Target, an ACT domain-containing protein from Actinomycetes: MTGDLVMAARNRVLGSRGPRESRYAQLPVLPIGSVSTRYYVSIHVADKPGVLSTVAAEFAKRDISIAEVRQEGVADEGGHPIGARIVVITHRATDAALSDTVAALADLDVVKRVASVLRLEGTAE

Starting antibody Fv: VH: QVQLVQSGAEVKKPGASVKVSCKAFGYTSTVFFIHWVRQAPGQGLEWVGWIFLSVGDTNYAQKFQGRVTMTRDTSISTAYMELSRLRSDDTAVYYCARFDFDRYASDIWGQGTMVTVSS VL: DIQMTQSPSSVSASVGDRVTIACRASESISNYLNWYQQRPGKAPQLLIYAASTLHSGVPSRFSGSGSGTDFTLTINSLQPEDFATYYCQQSFYFNPTFGGGTKLEIK

The site lay mostly on the target's strands, where Y40, V87, I89, V117, L118 and L120 offered nonpolar surface among polar and charged residues such as S42, R70, R85, S116 and R119. It extended to helix residues D4, M7 and I32 and loop residues V35 and E121. Target residues carry no prefix, while H: and L: mark the binder's heavy and light chains, each numbered sequentially. All structures and binding outcomes here were computed, and none was measured.

Step 1. H:T30Y/L:F92Q likely made the binder looser than the starting design. The pair added an aromatic ring in CDR-H1 and traded one for an amide in CDR-L3. Neither design could be placed reliably on the target, so contacts offered no explanation. The start remained the running best.

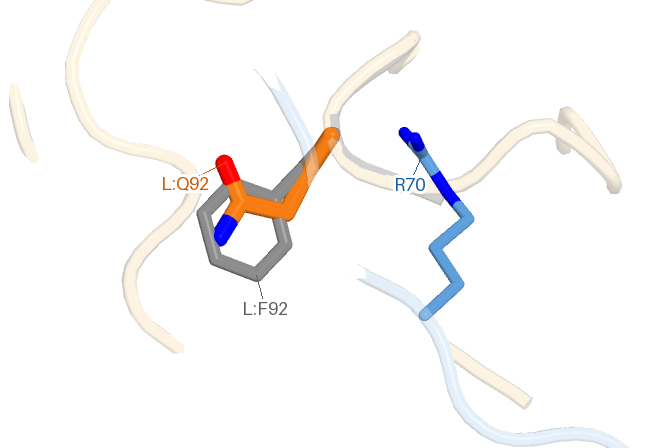
L:F92Q near target R70, with the old binder laid onto the new pose, the old side chain in gray, the new one in orange and the target residue in blue. In every panel, a dashed line is a polar contact in that particular model; the text goes by what most predictions agree on, which may be fewer bonds.

Step 2. The H:V31D variant looked, in prediction, like a far better binder than the running best. The complex now had a well-defined arrangement, in which this CDR-H1 aspartate hydrogen-bonded to H44 and formed salt bridges with R85 and R113. A carboxylate probably anchored the loop against this basic patch as valine could not. The edit was carried forward.

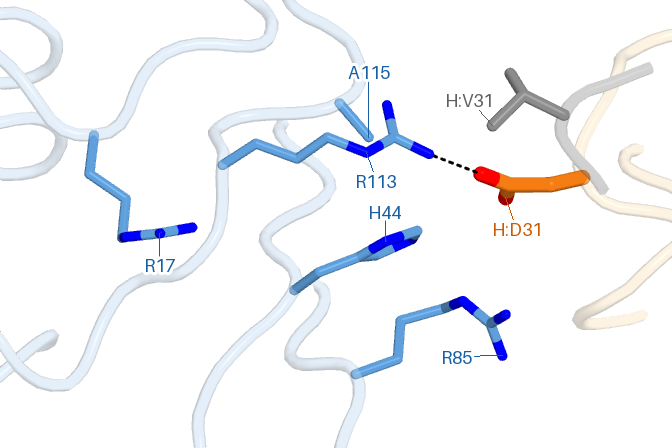
H:V31D with target R17, H44, R85, R113 and A115.

Step 3. Incorporating L:Y93T was predicted to reduce affinity sharply. The CDR-L3 tyrosine had rested against T37, R119 and E121, and with threonine the binder had no dependable placement. The short, branched side chain probably could not cover the same surface, and tyrosine stayed.

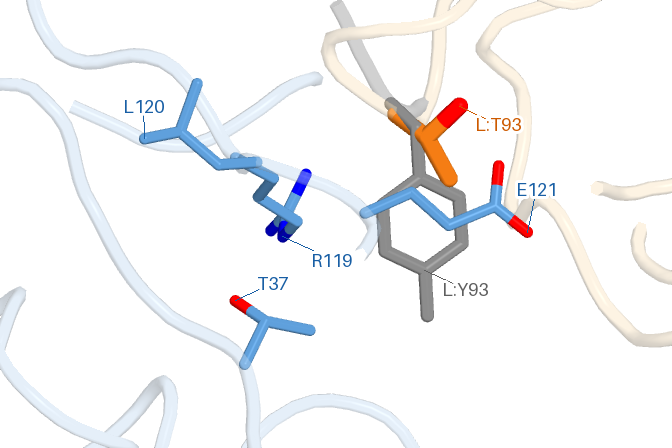
L:Y93T laid onto the earlier pose, with target T37, R119, L120 and E121.

Step 4. With H:W50L, the modelled hold of the binder on the target loosened. The CDR-H2 tryptophan had lain against Y40, whereas leucine found no consistent partner. The binder shifted, and H:F33 also lost Y40. This suggested that the large ring supported neighboring packing as well as its own. The edit was dropped.

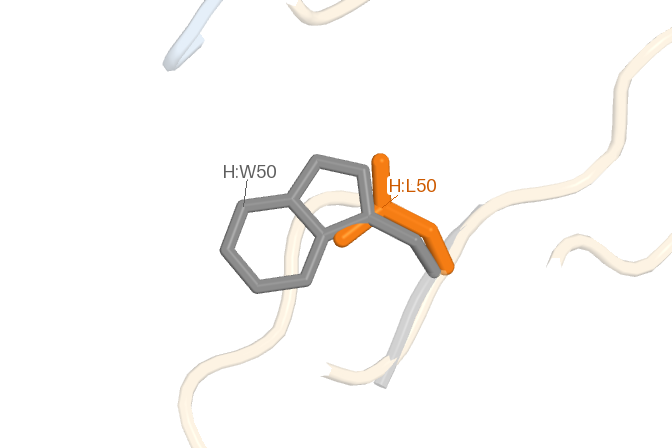
H:W50L, with the old binder laid onto the new pose.

Step 5. Against the target, the H:S54R form was predicted to perform worse than the running best. The CDR-H2 serine had only grazed R85, and arginine put a second positive charge beside it. The binder moved and H:Y104 gained contact with L118, but repulsion plausibly outweighed that gain. Serine was retained.

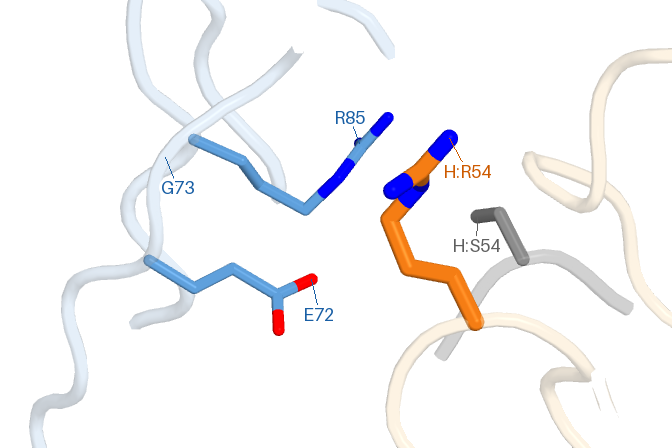
H:S54R with target E72, G73 and R85.

Step 6. In the L:N95S variant, computed recognition of the target improved over the running best. The CDR-L3 asparagine had both pressed against E121 and hydrogen-bonded to it, while serine kept just the hydrogen bond. The smaller donor may have met the carboxylate with less crowding. L:N95S joined H:V31D in the running best.

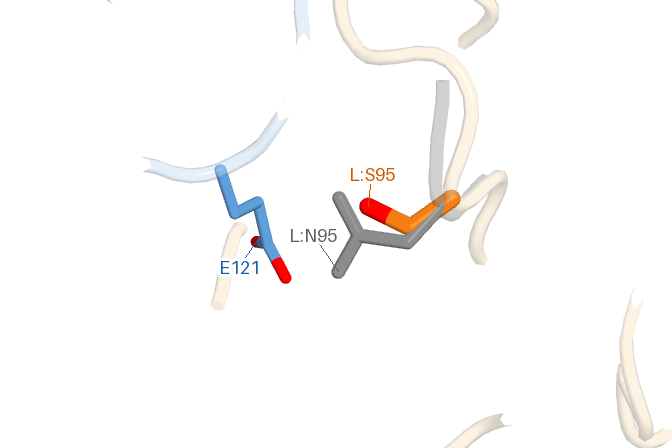
L:N95S with target E121.

Step 7. H:Y104W likely made the binder neither tighter nor looser than the running best. In CDR-H3, the tyrosine's hydrogen bond to the V117 backbone gave way to tryptophan packing against Q26 and L118. Elsewhere, L:N31 reached T2 and H:F99 lost L118. Gains and losses seemed to cancel, and the edit was not kept.

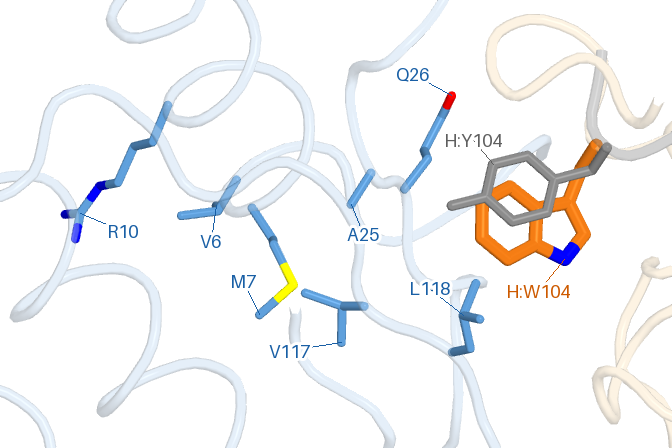
H:Y104W with target residues including M7, Q26, V117 and L118.

Step 8. The H:F52I/H:F101I variant looked like a better binder than the running best in the models. Each isoleucine kept its predecessor's partners: Y40 for position 52 in CDR-H2, and S116 and L118 for position 101 in CDR-H3. Around them, H:D31 exchanged its hydrogen bond to H44 for bonds to S42 and S116, H:W50 moved from Y40 to L120, and H:D57 lost its hydrogen bond to Y40. Smaller hydrophobic side chains may have let the loops settle more comfortably on the strands. Both edits were carried forward, though this comparison could not separate their effects.

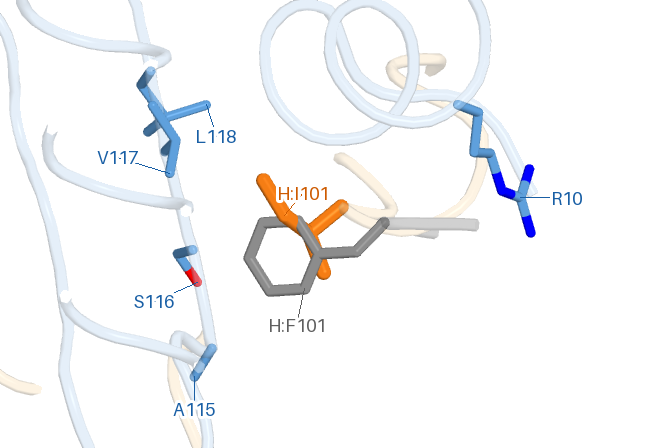
H:F101I with target R10, A115, S116, V117 and L118.

Step 9. Incorporating the reversion H:I52F was expected to leave affinity about the same. Phenylalanine touched R85 as well as Y40, and the binder shifted. H:D31 regained H44, and H:W50 and H:D57 regained Y40, while H:W50 left L120 and both H:F99 and H:I101 left L118. Since either residue served at position 52, H:F101I probably accounted for most of the gain in step 8. The running best kept H:I52.

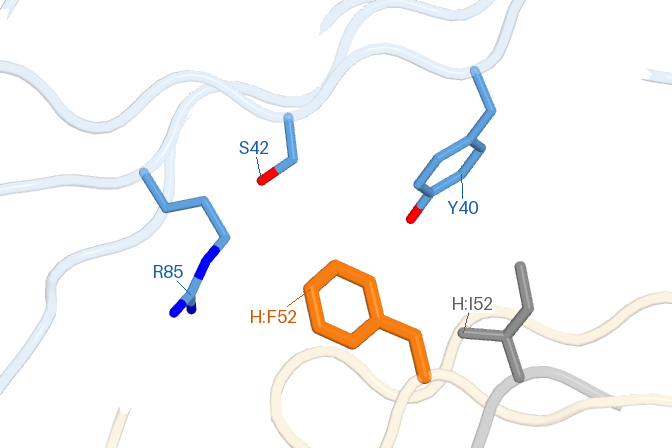
H:I52F with target Y40, S42 and R85.

Step 10. With H:W50I/L:Y93W, the binder's predicted hold loosened greatly. H:W50 had contacted L120, and L:Y93 had covered T37, R119 and E121, but the variant could not be positioned with confidence. Lost bulk at the first site, excess bulk at the second, or both could have been responsible. Neither edit was kept.

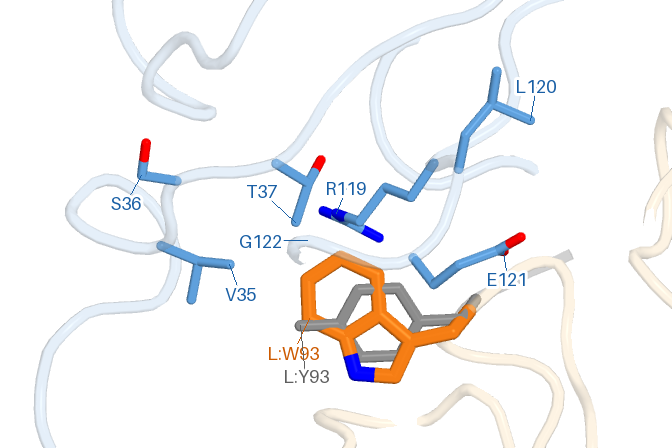
L:Y93W laid onto the earlier pose, with target residues including T37, R119 and E121.

Step 11. The L:Y93N form performed far worse than the running best in the computation. As with threonine, removing the ring that lay across T37, R119 and E121 left no reliable binding arrangement. A small polar group apparently could not replace that broad surface, so tyrosine stayed.

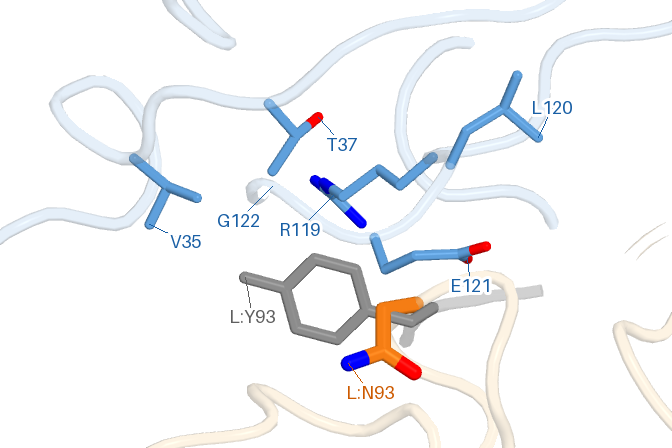
L:Y93N laid onto the earlier pose, with target residues including V35, T37, R119 and E121.

Step 12. In the H:Y104N variant, predicted recognition was far poorer than in the running best. Tyrosine had hydrogen-bonded to the V117 backbone, and with asparagine the whole placement became uncertain. Tryptophan had been tolerated without that bond, so the loss of aromatic size and reach seemed the likelier cause. The edit was set aside.

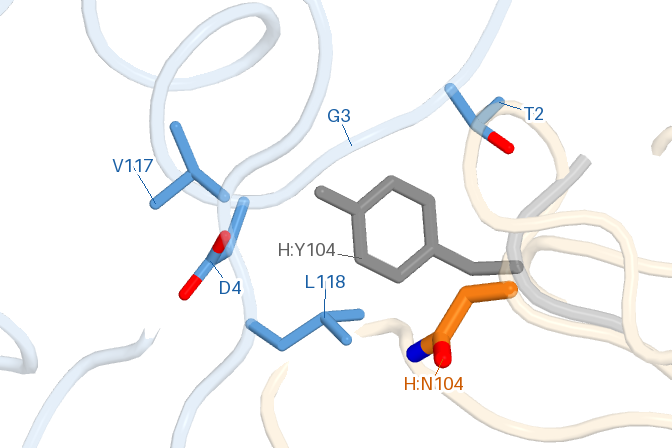
H:Y104N laid onto the earlier pose, with target T2, G3, D4, V117 and L118.

Step 13. H:V55I/L:Y93L likely made the binder looser than the running best. In CDR-H2, valine had only brushed Y40, R70, R85 and V87, whereas isoleucine sat against Y40, R70 and V87 and hydrogen-bonded to R70 through its backbone. L:L93 kept E121 but lost the tyrosine's contacts with T37 and R119. The light-chain loss may have outweighed the heavy-chain gain, although neither edit was tested alone. Both were dropped.

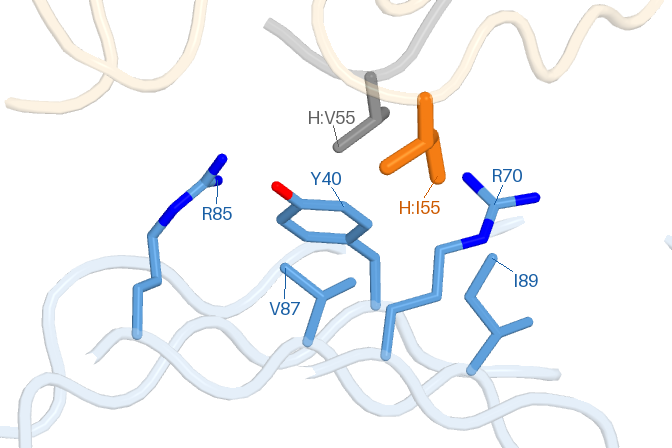
H:V55I with target Y40, R70, R85, V87 and I89.

Step 14. The L:P96L variant looked, as modelled, like neither a better nor a worse binder than the running best. Neither residue at this CDR-L3 position made lasting contact with the target. The binder shifted and H:F99 lost L118, apparently at little cost. Proline was retained.

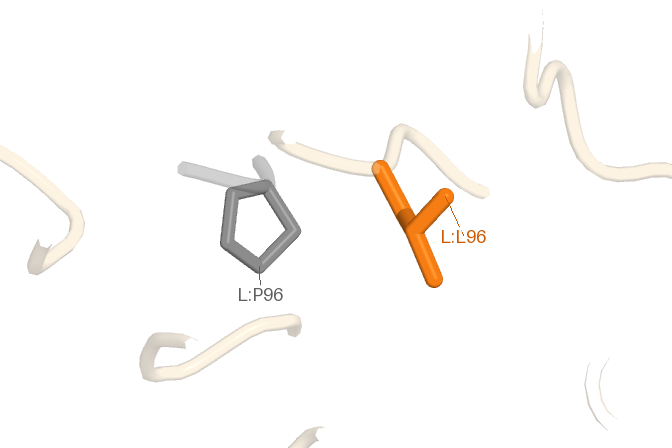
L:P96L in close-up.

Step 15. Incorporating H:Y104D was predicted to reduce affinity greatly. Aspartate lost the bond to the V117 backbone and made no stable contact in its place. The binder moved, taking H:D31 away from its bonds to S42 and S116 and H:I101 off L118. As with asparagine, a short polar side chain seemed unable to brace CDR-H3 against the target. The edit was not kept.

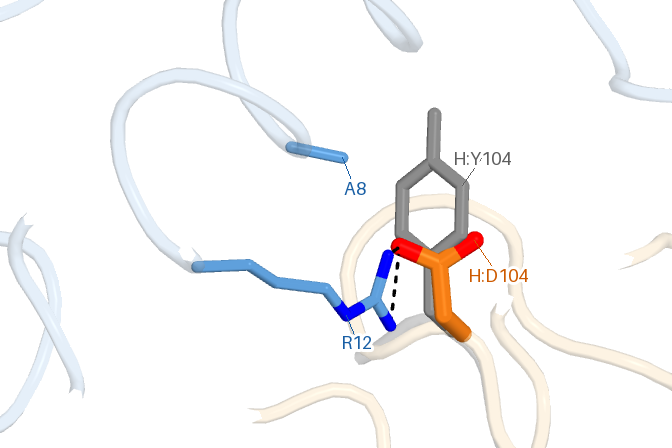
H:Y104D with target A8 and R12, the old binder laid onto the new pose.

The best design overall was that of step 8, H:V31D/H:F52I/H:F101I/L:N95S. It was predicted to bind far better than the start, with a confidently modelled interface.

Its sequence: VH: QVQLVQSGAEVKKPGASVKVSCKAFGYTSTDFFIHWVRQAPGQGLEWVGWIILSVGDTNYAQKFQGRVTMTRDTSISTAYMELSRLRSDDTAVYYCARFDIDRYASDIWGQGTMVTVSS VL: DIQMTQSPSSVSASVGDRVTIACRASESISNYLNWYQQRPGKAPQLLIYAASTLHSGVPSRFSGSGSGTDFTLTINSLQPEDFATYYCQQSFYFSPTFGGGTKLEIK

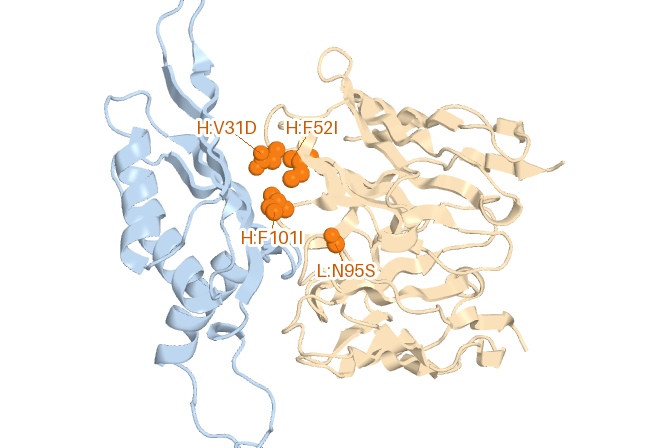
The whole final complex, with the target in pale blue, the binder in pale orange and the side chains that differ from the start as orange spheres.

Taken together, the predictions favored hydrophobic coverage of the target's strands, held in place by matched polar contacts. The largest gain came from aspartate at H:31, which in the final model formed a salt bridge with R85 and hydrogen bonds to Y40, S42 and S116. Two aromatic positions also carried the interface: L:93 favored tyrosine across T37, R119 and E121, and H:104 favored tyrosine or tryptophan near V117 and L118.

Around these, the models preferred tryptophan at H:50, probably isoleucine at H:101, and a small hydrogen-bonding serine at L:95 facing E121, while H:52 accepted isoleucine or phenylalanine against Y40. H:F33, H:F99 and L:F94 also covered L118, and H:D57 paired with R70, though these positions were never varied. The changes the predictions disfavored were small polar residues at L:93 or H:104, a smaller aliphatic residue at H:50, and a positive charge at H:54 beside R85.